# Side-chain replacements in a nanobody against 5-formyltetrahydrofolate cyclo-ligase

The target was 5-formyltetrahydrofolate cyclo-ligase from Oscillospiraceae.

Target sequence: MSSRELTGQQKKALRTEMMHLRREMPFAVRAAADHAIADAVLASPEYAAAKQVFAYVSMPHEVGTRELLARMLADGKTVGLPVCEMQTHTMLFYRLDSMTELVSGAYRIPVPPVSPERLLHPAADTLMLVPMLAFDGDGYRLGAGGGYYDRYLAANRVQTIGICYAACRQAQLPHDEYDRTLTCCVTEQKREDFYGRSE

Starting nanobody (VHH), numbered sequentially rather than by an antibody scheme: QVQLVESGGGLVQAEGSLRLSCLVSGDIFSNYNMGWYRQAPGKQREFVARINFFGSTDYADSVRGRFTISKDNSKKTLYLQMGSLQPEDTAVYYCRLNVNRIYWGQGTQVTVSS

Modelled complex:
Amino acid sequence: MSSRELTGQQKKALRTEMMHLRREMPFAVRAAADHAIADAVLASPEYAAAKQVFAYVSMPHEVGTRELLARMLADGKTVGLPVCEMQTHTMLFYRLDSMTELVSGAYRIPVPPVSPERLLHPAADTLMLVPMLAFDGDGYRLGAGGGYYDRYLAANRVQTIGICYAACRQAQLPHDEYDRTLTCCVTEQKREDFYGRSE
Amino acid sequence: QVQLVESGGGLVQAEGSLRLSCLVSGDIFSNYNMGWYRQAPGKQREFVARINFFGSTDYADSVRGRFTISKDNSKKTLYLQMGSLQPEDTAVYYCRLNVNRIYWGQGTQVTVSS
Repeated sequence: MSSRELTGQQKKALRTEMMHLRREMPFAVRAAADHAIADAVLASPEYAAAKQVFAYVSMPHEVGTRELLARMLADGKTVGLPVCEMQTHTMLFYRLDSMTELVSGAYRIPVPPVSPERLLHPAADTLMLVPMLAFDGDGYRLGAGGGYYDRYLAANRVQTIGICYAACRQAQLPHDEYDRTLTCCVTEQKREDFYGRSE
Repeated sequence: QVQLVESGGGLVQAEGSLRLSCLVSGDIFSNYNMGWYRQAPGKQREFVARINFFGSTDYADSVRGRFTISKDNSKKTLYLQMGSLQPEDTAVYYCRLNVNRIYWGQGTQVTVSS
């Protein structure tokens, strides 16, 4: 009946498919892709202009970021990592000073030390790396389903680069009026700029 | 809020030239990518040319070599220089911007007489 209900059902099915695809990727292929993506982010003009980077610590199904995080810290960037509140679907970014500060957890999101002194705010020189389960050529993305990045981008103005494996690119993603576009992304194969659909 | 206002359209004879402009107003908080699209009567809107924030361009095959997209970031203005115009180029031309969301202008009419 409603197009929003159909879009939601299509997104759920696609998330399942994309997570399965990532779990089936051979370790060596994934490791090489993660390294290539890190190189592409570090070579981007957005990264060169940024003094502060809002990133994420990758879960098993995400593009791996541990190498990228270590390299950004070594470059002297201020690195922020998200701490999510599941009940409100809100996300705040806290400074990571060293990879050794991460608190290890099971499948819950690893976090930096949380304190008021570490809270970061987006600024003109902030670059946000946005994890994507899938994306299309128009700049729409599929996230894990919690809506954290969509809510954050709706409420906060920040430069972005989407991050995804090339195999997860789709011809066209389902979307509605609440979905935001990105302006670019990197995969292990290339950087892609997004201009939106002609409609 | 972001708004796009196209200008520079009008009536021109075949083989003539026009320069379209698109002024971007409102607060822009990040790099943005832009393009020109057009819609002739009874046809679907089609891609004409695009330019990313850093100046990399791409063109539809039907206009490559005749049209030049450019921009002036300091004036927040996008341009389309159209040369060797033909009656088939007659359409409403739309400016488009992507900055975490897609914005369209209202369009400007280009009419090429034979």

Every structure and every statement about binding here came from computation, not from experiment.

Step 1. Ile51→Met + Phe54→Leu + Arg101→Lys were made in the starting nanobody. In CDR2, Ile51 had no lasting target contact and Phe54 lay against target Pro45 and Glu46. In CDR3, Arg101 sat near target Arg180 and hydrogen-bonded through its backbone to target Thr181. Predicted affinity decreased sharply, and the starting design remained the current lead. The variant could not be placed reliably on the target. Losing the aromatic ring may have mattered, but the replacements were not separated.

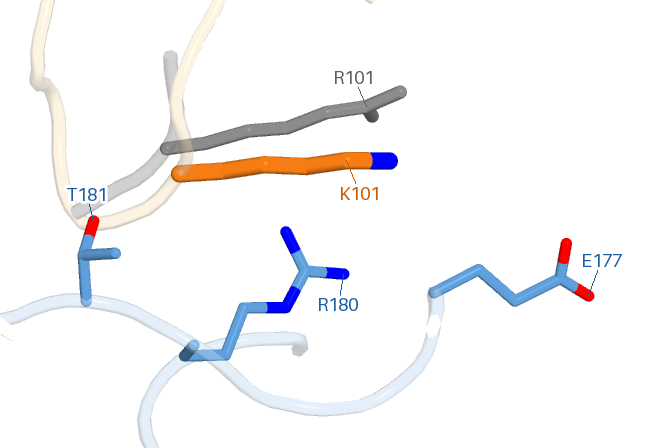
Arg101→Lys near target Glu177, Arg180 and Thr181, with the old side chain gray, the new one orange and target residues blue. Throughout, dashed lines are the polar contacts of just the one model drawn; a bond that most other predictions lack is treated as absent in the text.

Step 2. Arg50→Met + Arg96→Ile exchanged two binder arginines for hydrophobic residues. Arg50 in CDR2 rested on target Tyr195, and Arg96 in CDR3 hydrogen-bonded to that tyrosine's backbone. The pair was predicted to be very harmful and was dropped. No dependable binding arrangement emerged, perhaps because both contacts with target Tyr195 were disturbed at once, and an isoleucine side chain cannot donate a hydrogen bond.

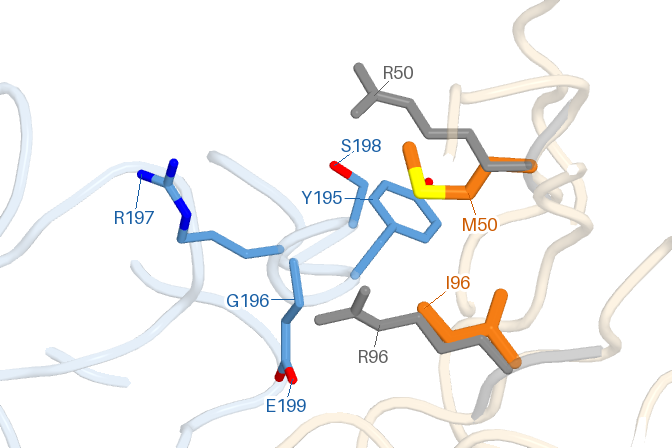
Arg50→Met + Arg96→Ile, overlaid on the earlier design's pose, beside target residues Tyr195 to Glu199.

Step 3. Asn31→Asp + Ser56→Asn altered CDR1 and CDR2. Binder Asn31 leaned on target Gln159 and bonded to it through its own backbone, while binder Ser56 had no consistent partner. The replacements were predicted to impair binding severely and were not kept. With the modelled complex uncertain, the cause stayed open, although a new negative charge at the interface was one possibility.

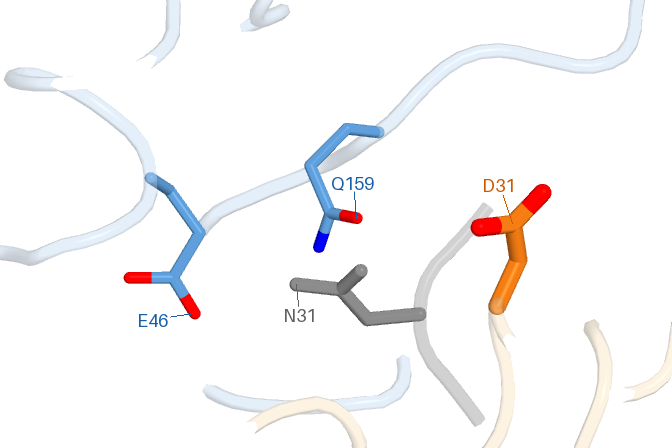
Asn31→Asp with target Glu46 and Gln159.

Step 4. Phe54→Tyr + Gly55→Asp changed neighbors in CDR2. Phe54 covered Pro45 and Glu46 on a target helix, and binder Gly55 made no regular contact. Predicted affinity increased, and this variant became the current lead. Tyr54 preserved the packing and added a hydrogen bond to target Glu46, while Asp55 found no partner. A hydroxyl on a retained ring plausibly suited this partly polar patch, though an indirect contribution from Asp55 could not be excluded.

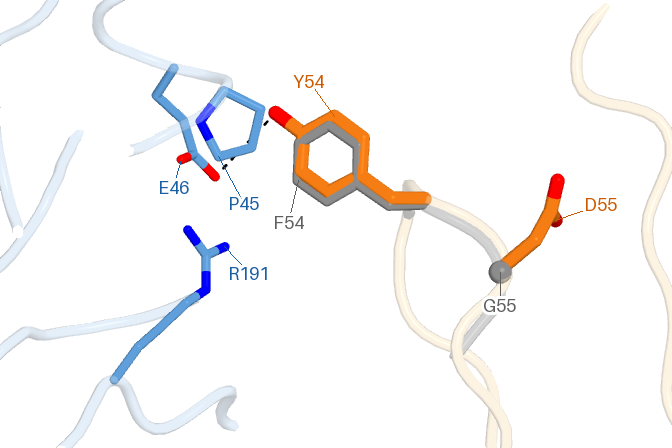
Phe54→Tyr + Gly55→Asp with target Pro45, Glu46 and Arg191.

Step 5. Ile51→Asn + Asn98→Val + Arg101→Trp came next. Binder Ile51 only grazed target Tyr195, and binder Arg101 still had its backbone bond to target Thr181. Asn98 in CDR3 hydrogen-bonded to target Thr181 and the backbone of target Leu182 and Phe194, and also touched Tyr195. The set was predicted to be strongly harmful and was discarded. It gave no trustworthy complex. Valine cannot reproduce an amide's hydrogen bonds, which made position 98 a reasonable but unproven suspect.

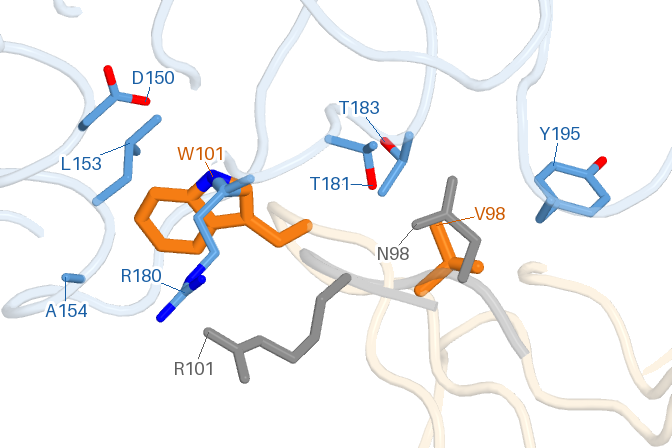
Asn98→Val + Arg101→Trp among target residues including Arg180, Thr181, Thr183 and Tyr195.

Step 6. Tyr54→Val was tried alone, replacing the CDR2 ring that lay on target Pro45 and Glu46 and bonded to the glutamate. Predicted affinity decreased greatly, so tyrosine stayed. The nanobody no longer had a well-defined position on the target. A short, branched side chain probably could not cover the helix as the ring had.

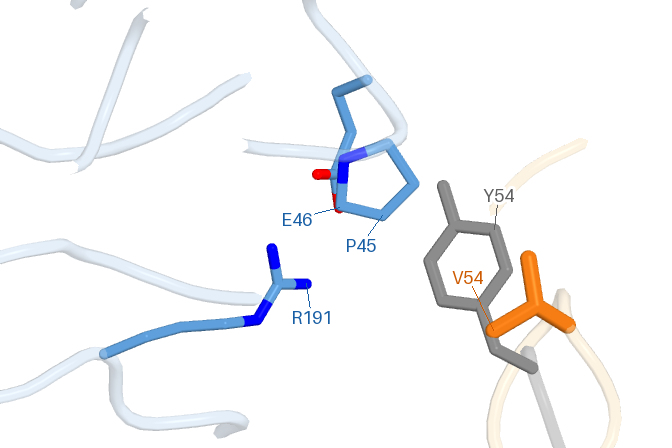
Tyr54→Val with target Pro45, Glu46 and Arg191.

Step 7. Tyr32→Ala + Ile51→Val shortened two binder residues with marginal contacts: Tyr32 in CDR1 brushed target Thr183, and Ile51 in CDR2 brushed target Tyr195. The pair was predicted to impair binding badly and was set aside. No reliable complex was obtained, and such light contacts did not explain the loss. One or both residues may have supported the shape of the loops.

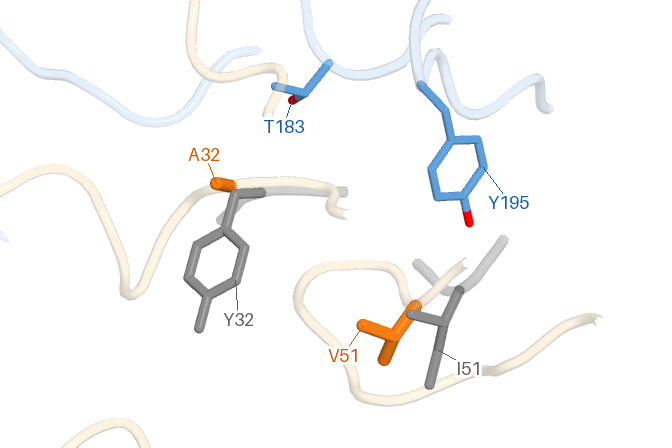
Tyr32→Ala + Ile51→Val with target Thr183 and Tyr195.

Step 8. Ile102→Leu moved the branch point of a CDR3 side chain that, in the current lead, rested only on target Thr181. It was predicted to improve binding and was carried forward. Leu102 reached target Asp138, Tyr140, Thr181 and Gly196. The binder's framework Tyr37 gained a bond to the backbone of target Gly196 and contact with target Arg197, and binder Arg101 bonded to the backbone of target Glu177. Binder Arg96 meanwhile let go of target Tyr195 and Arg197. Leucine's shape apparently fitted better and allowed the surrounding interface to resettle.

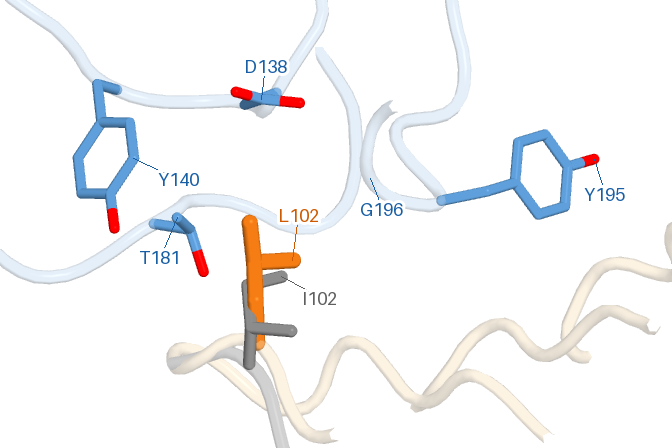
Ile102→Leu with target Asp138, Tyr140, Thr181, Tyr195 and Gly196.

Step 9. Arg101→Tyr removed a positive charge from CDR3. The arginine lay against the likewise positive target Arg180 and hydrogen-bonded with target Glu177 and Thr181. The replacement was predicted to be harmless but brought no gain, so the current lead kept arginine. Tyr101 maintained the bonds and the packing without the like-charge pairing, suggesting that this repulsion had cost little.

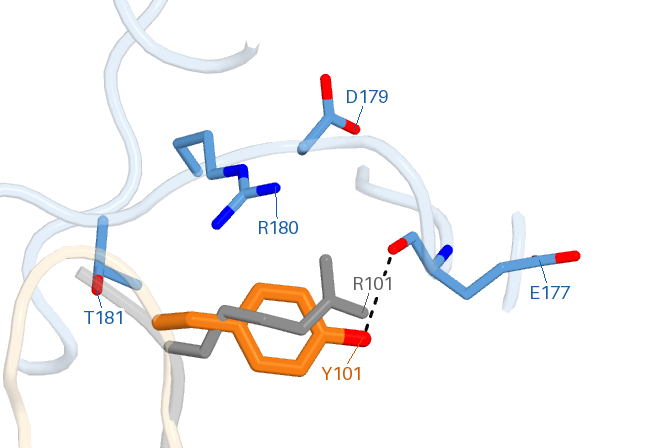
Arg101→Tyr with target Glu177, Asp179, Arg180 and Thr181.

Step 10. Phe29→Val put a smaller side chain in CDR1, where the phenyl ring lay against target Arg157. Predicted affinity was essentially unchanged, and the replacement was not adopted. Val29 still touched the same arginine, so this contact did not seem to require an aromatic ring.

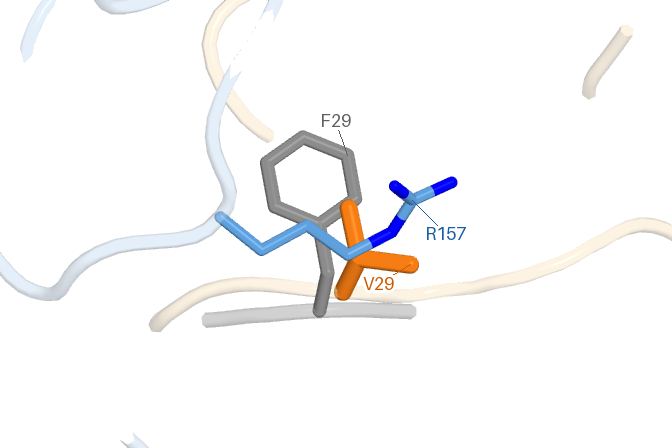
Phe29→Val beside target Arg157.

Step 11. Asp27→Ser + Phe29→Met + Asn33→Ser all fell in CDR1. Asp27 formed a salt bridge with target Arg157, which binder Phe29 also touched. Asn33 hydrogen-bonded to the backbone of target Thr183 and Phe194 and lay against target Tyr195. A steep decrease in predicted affinity left the current lead in place. The variant's placement was uncertain. Serine lacks aspartate's charge and asparagine's reach, so either serine could have been responsible, whereas position 29 had already tolerated a nonaromatic residue.

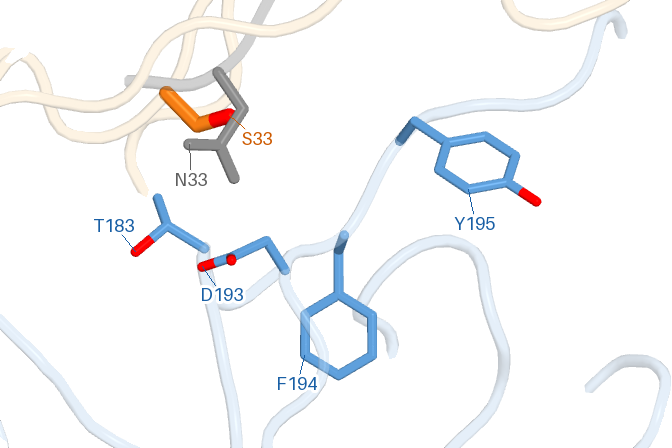
Asn33→Ser with target Thr183, Asp193, Phe194 and Tyr195.

Step 12. Phe29→Tyr + Tyr54→Gly changed two binder rings. Phe29 rested on target Arg157, and Tyr54 on target Pro45 and Glu46, though without its earlier hydrogen bond in the current lead. The pair was predicted to be harmful and was rejected. Tyr29 kept its contact, Gly54 no longer engaged the target, and binder Asp27 lost its salt bridge to target Arg157. Uncovering the helix was a likely cause, possibly compounded by the broken bridge.

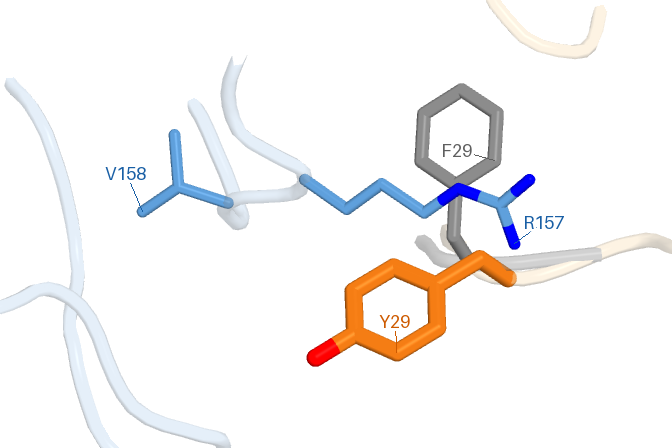
Phe29→Tyr with target Arg157 and Val158.

Step 13. Phe29→Leu + Met34→Ser paired two CDR1 replacements. Phe29 contacted target Arg157, while Met34 scarcely reached target Tyr195. Together they were predicted to impair binding heavily, and neither was retained. The modelling settled on no convincing complex. Methionine at this position usually points into a nanobody's core, so a small polar serine may have unsettled the loop from beneath.

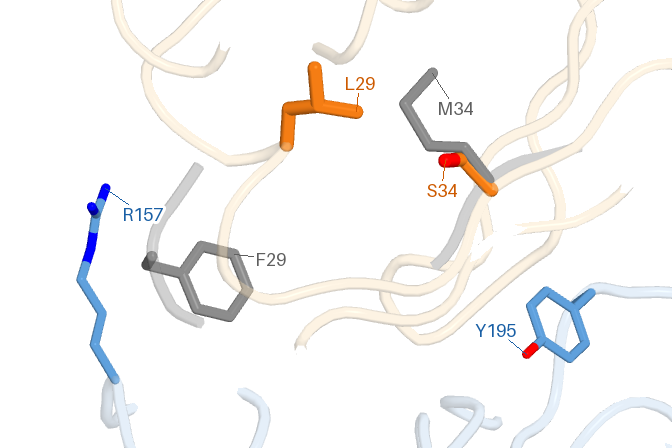
Phe29→Leu + Met34→Ser, overlaid on the earlier design's pose, with target Arg157 and Tyr195.

Step 14. Asp27→Ser + Leu102→Tyr involved CDR1 and CDR3. Asp27 held the salt bridge to target Arg157, and Leu102 nestled among target Asp138, Tyr140, Thr181 and Gly196. Predicted affinity decreased markedly, and the current lead stood. Ser27 made only a hydrogen bond to the arginine. Tyr102 bonded to the backbone of target Asp138 and Gly196 and touched target Tyr195, but left Tyr140. Other contacts shifted too, with binder Tyr37 and Asn98 losing their packing against target Arg197 and Tyr195, respectively. The new contacts apparently did not make up for the charge pair, leucine's fit, or both.

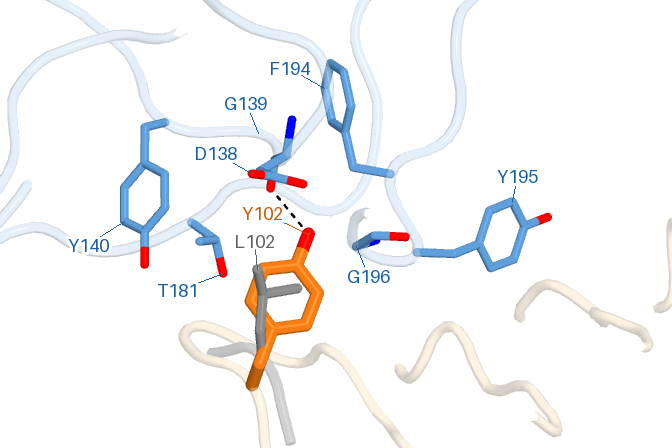
Leu102→Tyr among target residues including Asp138, Tyr140, Thr181, Tyr195 and Gly196.

Step 15. Ser30→Asn + Asn33→Lys + Ile51→Val spanned CDR1 and CDR2. Ser30 skimmed target Val158 and Gln159, Asn33 bonded to the backbone of target Thr183 and Phe194, and Ile51 lightly touched target Tyr195. The combination was predicted to be very harmful and went no further. Lys33 formed a salt bridge with target Asp193, but gave up the backbone bonds and approached the positive target Arg191. Binder Asn52 lost its own bond to Asp193, binder Asn98 and Leu102 lost some packing, and the other two replacements stayed peripheral. Lysine probably disrupted a polar network suited to asparagine, although Ile51→Val had also featured in step 7.

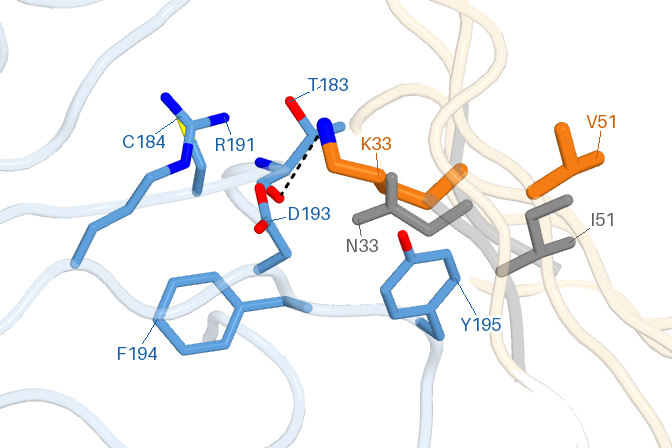
Asn33→Lys + Ile51→Val among target residues including Thr183, Arg191, Asp193, Phe194 and Tyr195.

Step 16. Tyr54→Thr placed a small hydroxyl-bearing residue in CDR2, where the ring spanned target Pro45 and Glu46. It was predicted to impair binding, and tyrosine was kept. Thr54 reached only the proline, and binder Tyr37 lost its packing against target Arg197. A hydroxyl seemed a poor substitute for the ring's breadth. The contacts did not explain why the similarly sized valine had fared worse still.

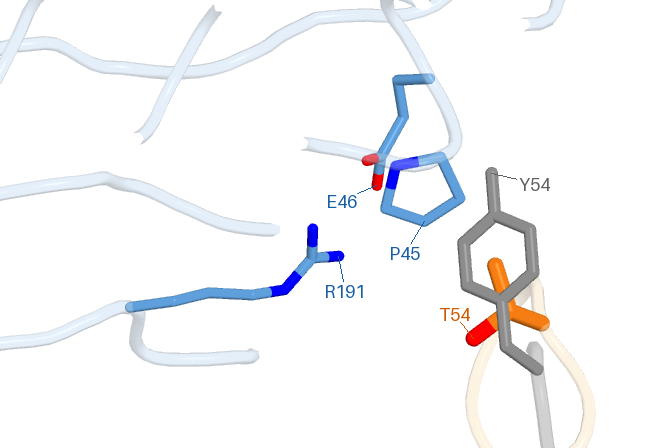
Tyr54→Thr with target Pro45, Glu46 and Arg191.

Step 17. Phe29→Trp + Phe53→Tyr + Val99→Ala made one replacement in each CDR. Phe29 lay against target Arg157, Phe53 had no persistent contact, and Val99 just reached target Thr183. The set was predicted to be helpful and became the current lead. Trp29 covered both Arg157 and Val158 of the target, whereas Tyr53 and Ala99 had no stable partners. The larger ring offered the most visible explanation, but the other replacements could have helped through loop shape.

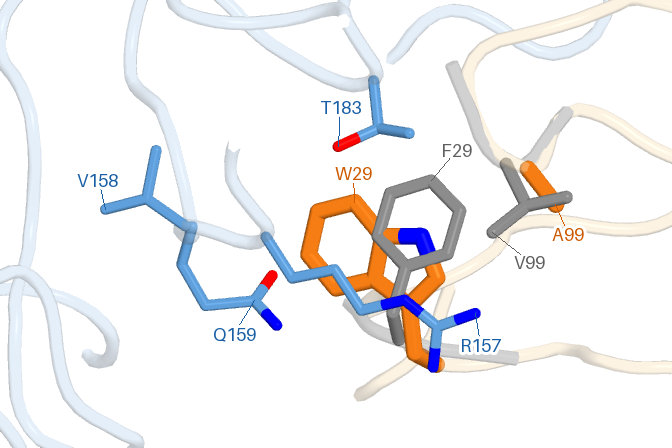
Phe29→Trp + Val99→Ala with target Arg157, Val158, Gln159 and Thr183.

The best design overall came from step 17 and carried Phe29→Trp + Phe53→Tyr + Phe54→Tyr + Gly55→Asp + Val99→Ala + Ile102→Leu. It was predicted to bind far better than the starting nanobody, and its interface was modelled with confidence.

Final sequence: QVQLVESGGGLVQAEGSLRLSCLVSGDIWSNYNMGWYRQAPGKQREFVARINYYDSTDYADSVRGRFTISKDNSKKTLYLQMGSLQPEDTAVYYCRLNANRLYWGQGTQVTVSS

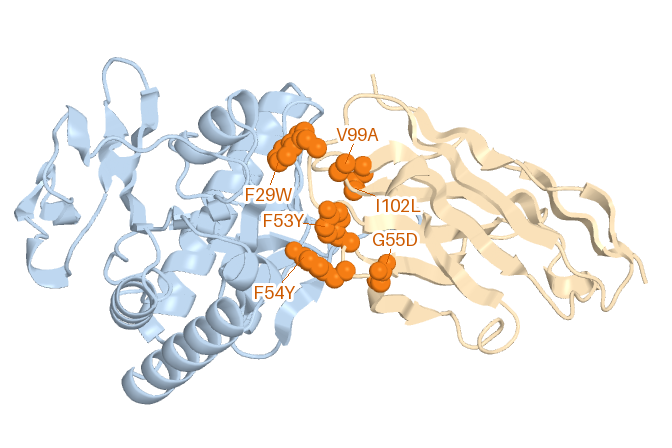
The whole final complex, with the target pale blue, the binder pale orange and side chains that differ from the start as orange spheres.

The predictions favored a binder that met the target's exposed backbone with short amide side chains. Binder Asn33 and Asn98 bonded to target Thr181 to Thr183 and Phe194, supported by backbone bonds from binder Asn100 and Arg101, while binder Asn52 held target Asp193. Binder Arg50 and Arg96, with framework Tyr37, Arg45 and Trp104, lined the target loop from Tyr195 to Ser198.

Around that center, the predictions favored an aromatic ring at binder position 54 over target Pro45 and Glu46, leucine at 102 beside target Tyr140, and an acidic residue at 27 facing target Arg157. Binder position 29 accepted valine as well as phenylalanine and held tryptophan in the best design, and position 101 took arginine or tyrosine. Small residues at 54 were disfavored. So were combinations that replaced binder Asp27, Asn31, Asn33, Arg50, Arg96 or Asn98, or altered the possibly structural Tyr32, Met34 or Ile51, although none of those positions was tested alone.